Side chain replacements in a minibinder against a phosphoribosyltransferase domain-containing protein

The starting design is a 67-residue minibinder that lays its second and third helices against the target, a phosphoribosyltransferase domain-containing protein.

Target sequence: MTDEEIDFRDYVEVIKDWPEKGQAVADISRLLEHPTVFHEAVVALAKPLVEMQPNKVVGIEQRGLALGSAIAYYLGCGIVPARSIAYLEEDYSRPVEWLPSDRFADKRLALVSESIDPGDRVAIVDDWLTQGTTVLAVAKILEKLDATVVGVACVINNLSETRMKMLGRPEVHQLIRNLKSDVLNPGH

Starting binder: MKEHRRRLRQMNLEQLQAEARRLYGIIGQVGQMSGERVAELWRMNEVAYDFADEAEARDAARAARGQ

Predicted complex (target, then binder):
Amino acid sequence: MTDEEIDFRDYVEVIKDWPEKGQAVADISRLLEHPTVFHEAVVALAKPLVEMQPNKVVGIEQRGLALGSAIAYYLGCGIVPARSIAYLEEDYSRPVEWLPSDRFADKRLALVSESIDPGDRVAIVDDWLTQGTTVLAVAKILEKLDATVVGVACVINNLSETRMKMLGRPEVHQLIRNLKSDVLNPGH
Amino acid sequence: MKEHRRRLRQMNLEQLQAEARRLYGIIGQVGQMSGERVAELWRMNEVAYDFADEAEARDAARAARGQ
């Protein structure tokens, strides 16, 4: 480790007019592919979660699942994907809980019901939050499964004050707060 | 959904936040309702959040202009 402090903003690029004009995405690939930066990102996001004692991490596909897996490993937690229902039902015929989501082409966000036990303490991980819609859907599904959300971690937290208030009790841990782009893709 | 949106248009930011919290809370309480009914309530909740965002933006713009 060097003494030089990492500025995670240097490893995120906003790509405007993607996939359509007037939209934007945050490209975190440079953060993920850099061994030192990725290590420090995982540590920074995982450490505040240690005190909350999660036993499961739900990683939201795709980049939140990648990041969430590393965080889960650091914490000694199980990793559970939140993803398109098509990838969960079609492949394994396991029962799922789902809610509508515009984030996925088939418009249904799902978790395998059996991956969550009553009483589980869950941290949710995604790449960025703009409206928090996907995190809220995961949280509601976990509530139906009698689990508790104990924290949320993301690279970029662009939630408004209203959306932070409405997300409620789980504290959001981020590397970057209020990245310069008001147009990041809704549905995150 | 049309009736839901009509009601939301009459609400200020605080009322919209309260309505979104109400809808979020009751979804888990609808138990044995069909997946379509749960999905409809979830969409209504998402719309309430969107109206709250718009109200927040209007309030912020007013404050920035010194109104």

At one end of the interface, binder A39 and W42 cover the target strand from W98 to P100. In the middle, binder Y24 and Y49 rest on the target helices bearing L136, K140 and M166. At the other end, binder D50 and D53 form salt bridges with target R163, while binder Q17 and E56 hydrogen-bond to target T162.

All structures and binding outcomes here are computer predictions, not measurements. Each variant is built from and compared with the reference, the best design up to that point. Replacements are always in the binder.

What does G35->E + Y49->L do? It is predicted to improve binding greatly, and becomes the reference. On helix 3, E35 lies against target W98, which glycine only grazed. The smaller L49 gives up target L136 but keeps R163 and M166, and binder Y24 now reaches M166 too. Either added contact with the strand or a better fit in the middle could explain the gain.

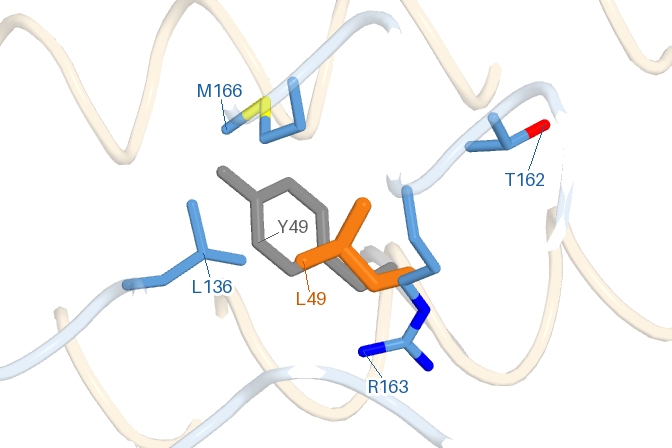
Y49->L, with the old side chain gray, the new one orange, and target L136, T162, R163 and M166 blue. Each close-up shows one of several predicted models, with close polar atoms joined by dashes; some don't hold up in repeat predictions, and the text doesn't count them.

How does A20->H fare? It is predicted to be harmful. Histidine on helix 2 makes fuller contact with target M166 than alanine did, but binder Y24 loses that methionine and binder Q17 loses its hydrogen bond to target T162. The ring probably displaces useful neighbors.

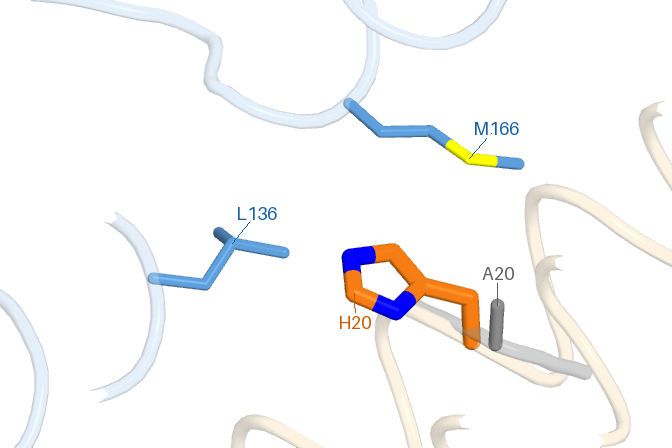
A20->H beside target L136 and M166.

What follows from R21->E + A64->R? The pair is predicted to impair binding severely. R21 on helix 2 only brushed target K165 and M166, and A64 on helix 3 had no lasting contact. The variant cannot be placed reliably on the target, and the old contacts do not explain why.

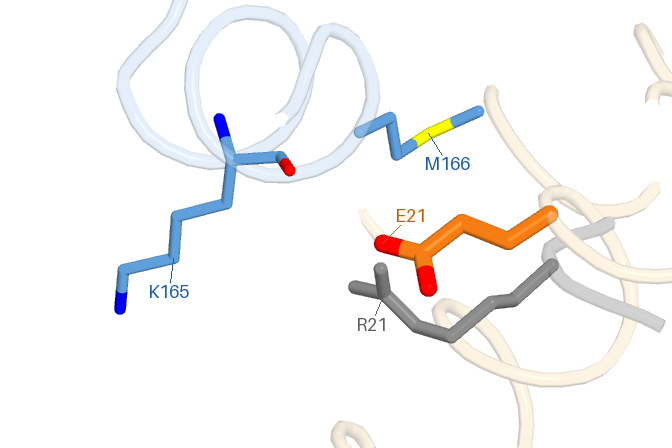
R21->E near target K165 and M166.

What happens with W42->A? It is predicted to be harmless, with no real gain, so the reference stays. The helix 3 tryptophan touched target L99, P100, L136, A137 and K140, and alanine holds none of them. Binder I27 and V38 pick up target L99 and P100 respectively, which may compensate.

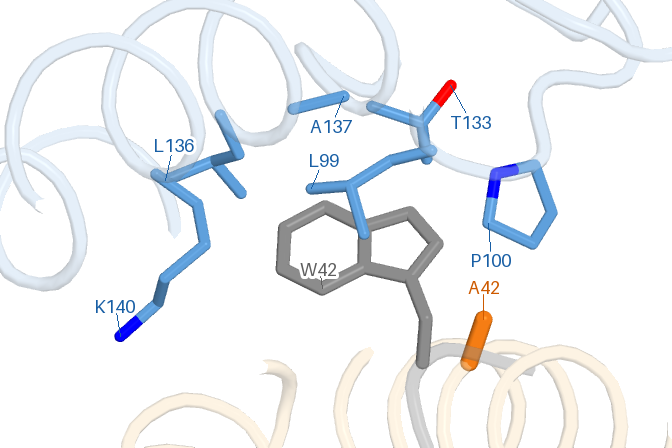
W42->A among target L99, P100, L136, A137 and K140.

How does I27->E + E35->D compare? It is predicted to be very harmful, and yields no dependable bound structure. I27 on helix 2 lay along target K140, and E35 against target W98. Charging a nonpolar position may be costly, and the shorter aspartate may not reach the tryptophan, but the two effects cannot be separated.

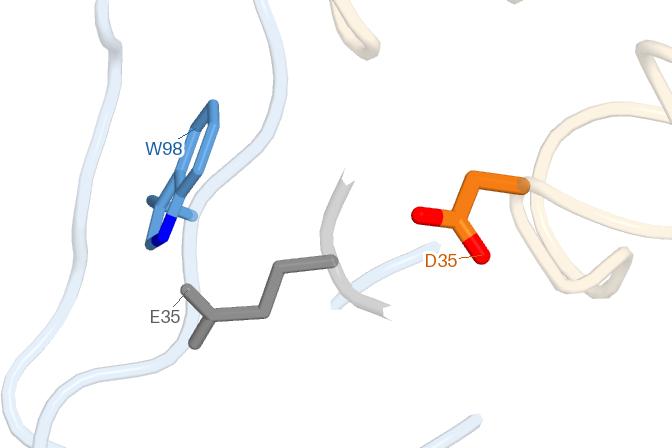
E35->D near target W98, with the variant laid onto the reference's pose.

What is the effect of Y24->E + A52->L? The variant is predicted to impair binding greatly, and its placement is uncertain. Binder Y24 spanned target L136, K140 and M166, a largely nonpolar surface that glutamate would probably cover poorly. On helix 3, leucine may also crowd target T162, which A52 just reached.

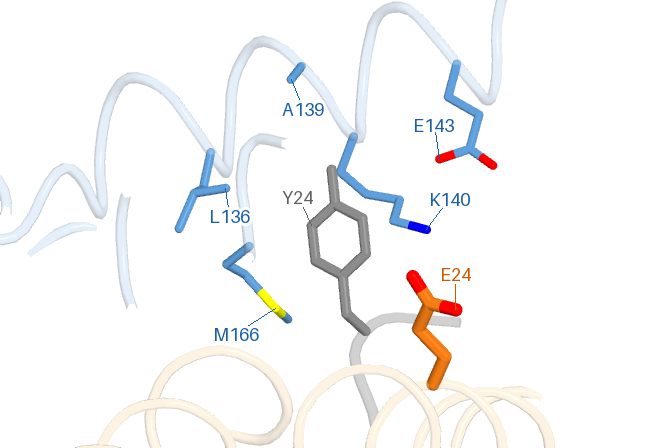
Y24->E overlaid on the reference's pose, with target L136, K140 and M166.

What comes of A20->S + E46->W? This pair is predicted to be harmful. Serine sits closer against target M166, and W46 on helix 3 meets target G132, T133, L136 and R163, where glutamate only skimmed P100 and T133. However, binder D50 loses a hydrogen bond to target Q131. That loss, or enlarging position 20 again, may outweigh the added contact.

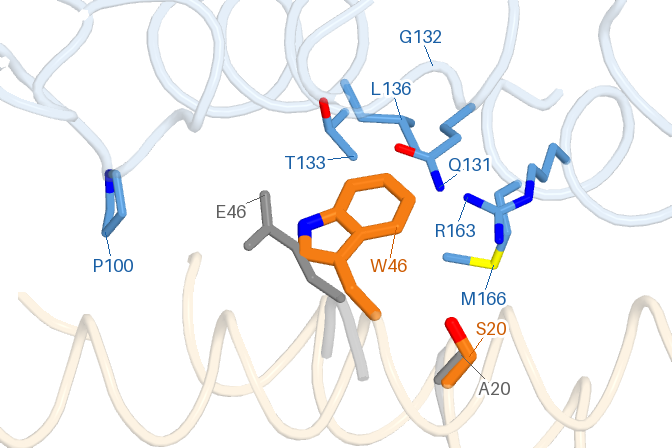
A20->S + E46->W with target Q131, T133, L136, R163 and M166.

Where does W42->Y + E56->R lead? It is predicted to be strongly harmful, with no trustworthy docking. Binder E56, late in helix 3, hydrogen-bonded to target T162 and to the backbone of E161 and T162, an acceptor role that arginine cannot fill. Since position 42 tolerated alanine, the charge reversal is the likelier cause, though tyrosine is not tested alone.

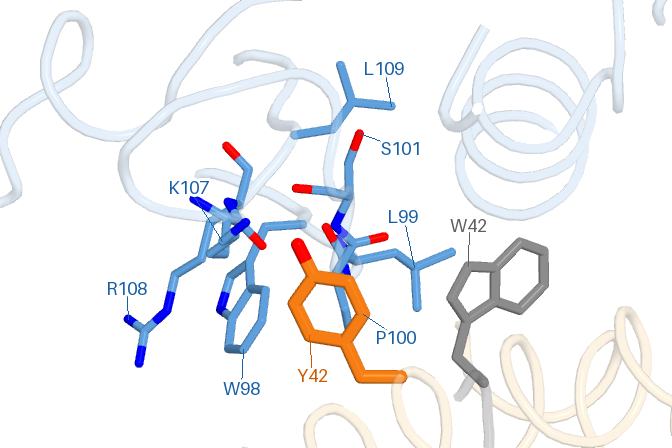
W42->Y superposed on the reference's pose, near target W98, L99, P100 and R108.

What does V30->F change? It is predicted to be helpful, and this variant becomes the reference. Valine, in the loop after helix 2, had no consistent partner, whereas phenylalanine reaches target L99, K140, I141 and K144. Leucine, isoleucine and the hydrocarbon stems of lysines plausibly make a good seat for a ring. Binder I27 and W42 release target K140, while binder E35 gains a salt bridge to target R108.

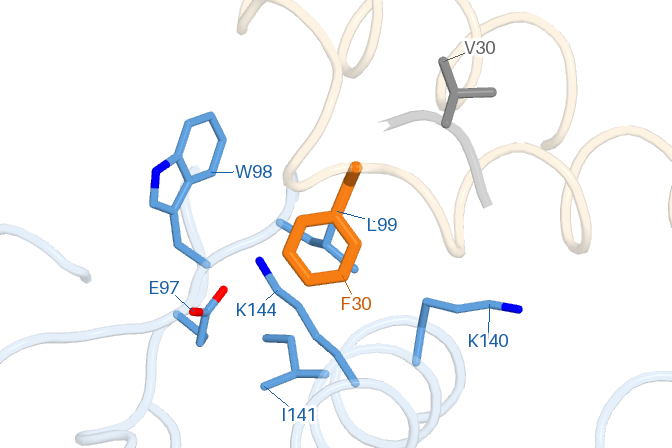
V30->F among target L99, K140, I141 and K144, with the old binder laid onto the new pose.

How does V38->W + E56->K turn out? It is predicted to impair binding sharply, leaving the bound arrangement unresolved. Lysine, like arginine, cannot accept the hydrogen bonds that E56 received from target E161 and T162. Tryptophan may also be too large where V38, on helix 3, rested against target P100.

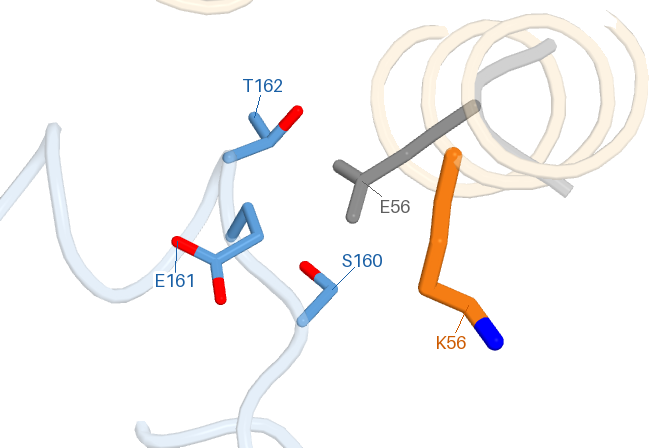
E56->K beside target S160, E161 and T162, shown in the reference's pose.

What about Q17->Y + E56->N? This variant is predicted to be very harmful, and finds no clear position on the target. Both original residues hydrogen-bonded to target T162. Tyrosine is bulkier than glutamine, and asparagine lacks glutamate's reach and charge, so both links may be disrupted.

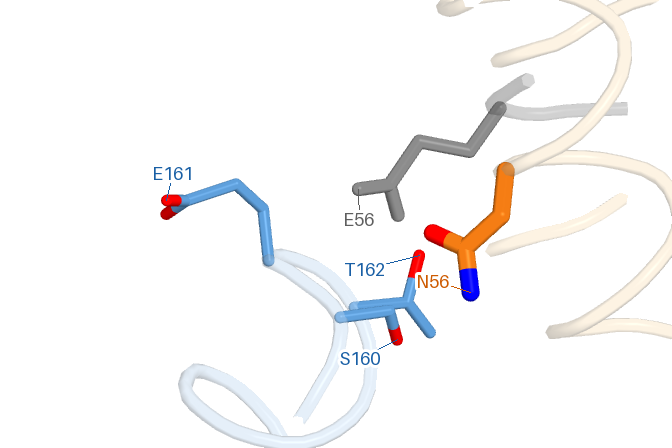
E56->N laid onto the reference's pose, with target S160, E161 and T162.

What results from E35->W + N45->Q? The pair is predicted to impair binding heavily, and no reliable complex emerges. Tryptophan cannot keep the salt bridge from binder E35 to target R108, and may crowd target W98. N45 on helix 3 only grazed target M166, but its replacement could contribute too.

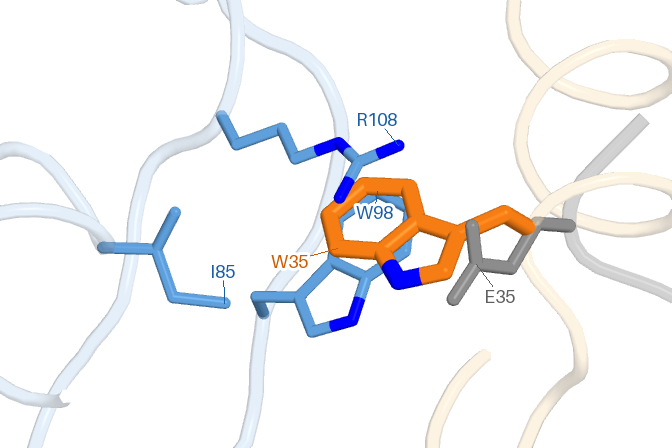
E35->W near target I85, W98 and R108, overlaid on the reference's pose.

How does E35->F + L49->Q perform? It is predicted to be highly harmful. F35 touches target W98 and R108 but forfeits the salt bridge. Q49 keeps target M166 and adds a hydrogen bond to R163, while binder F30 slips off target L99. The lost charge pair, or a polar amide beside methionine, may cost more than the new bond repays.

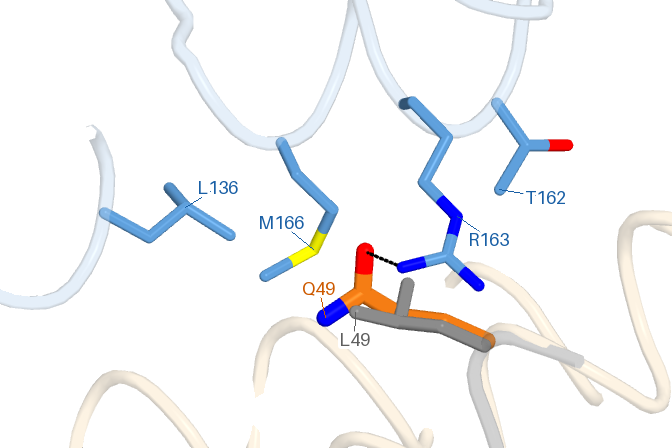
L49->Q with target L136, T162, R163 and M166.

What does H4->F + R21->E bring? It is predicted to impair binding. Position 4, on helix 1, has no stable target contact before or after, and E21 leans on target M166 more than arginine did. These contacts do not explain the decline, although both variants containing E21 fall behind.

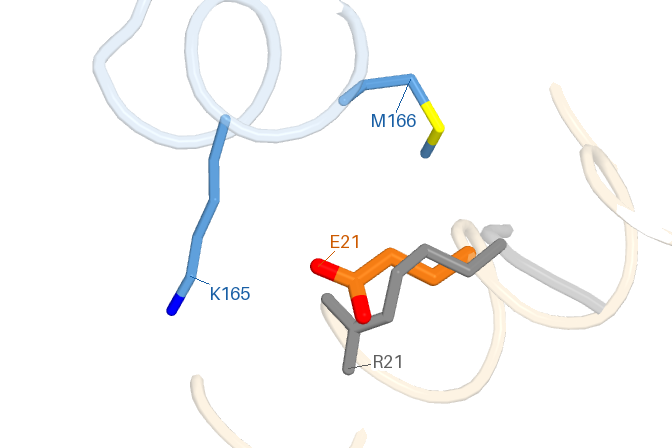
R21->E alongside target K165 and M166.

What happens with A39->F + N45->F? The pair is predicted to improve binding, and is carried forward as the reference. Both helix 3 positions previously made only glancing contact. F39 now meets target W98, P100, K107 and R108, and F45 covers target L136 and M166. Each ring appears to fill unused space, though neither can be credited alone.

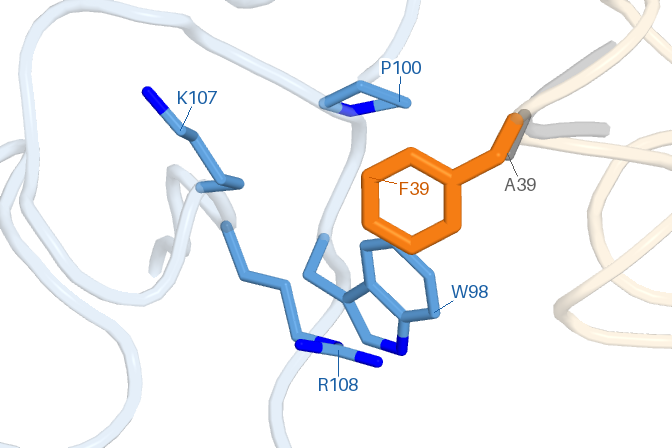
A39->F among target W98, P100, K107 and R108.

How does Y24->E + D53->E fare? It is predicted to be harmful. E24 forms a salt bridge with target K140 but abandons L136 and M166. E53 keeps aspartate's bonds to target S160 and R163 and also touches T162, which binder Q17 loses. The new salt bridge probably does not make up for the missing ring, although the longer acid at 53 may share the blame.

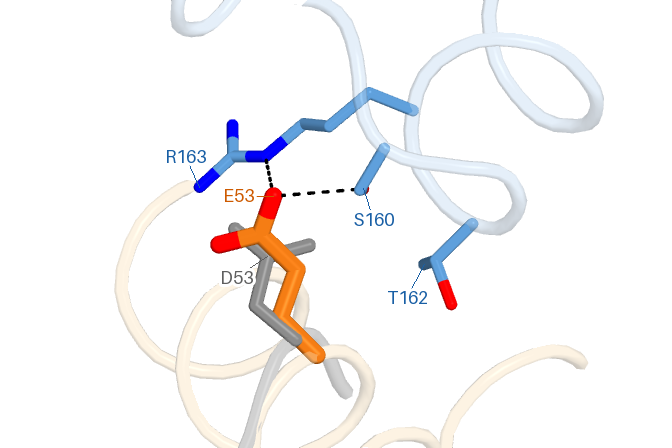
D53->E beside target S160, T162 and R163.

The best design overall carries V30->F + G35->E + A39->F + N45->F + Y49->L. It is predicted to bind far better than the start, with a confidently modelled interface.

Final binder: MKEHRRRLRQMNLEQLQAEARRLYGIIGQFGQMSEERVFELWRMFEVALDFADEAEARDAARAARGQ

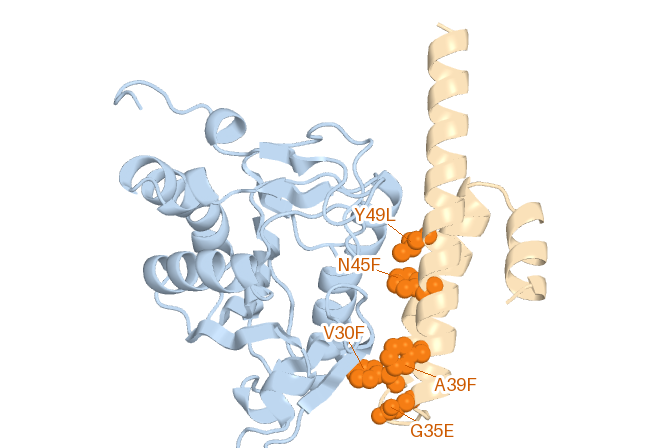
The final complex, with the target pale blue, the binder pale orange, and side chains that differ from the start as orange spheres.

Against this target, the predictions favor aromatic coverage flanked by acidic anchors. The clearest case is binder F30, between target L99 and I141. Binder F39 over the target strand and F45 on target L136 and M166 are supported as a pair, with binder Y24 and the nonpolar L49 completing the middle. At the ends, the favored design pairs binder E35 with target R108, binder D50 and D53 with target R163, and binder Q17 and E56 with target T162.

The predictions argue against enlarging binder A20 and, on evidence from paired replacements only, against giving up glutamate at 35 or 56 or placing it at 21, 24 or 27. Extent of contact alone is a poor guide: the broadly touching binder W42 can be trimmed with little predicted effect, while the variant with a broadly touching W46 is expected to bind less well.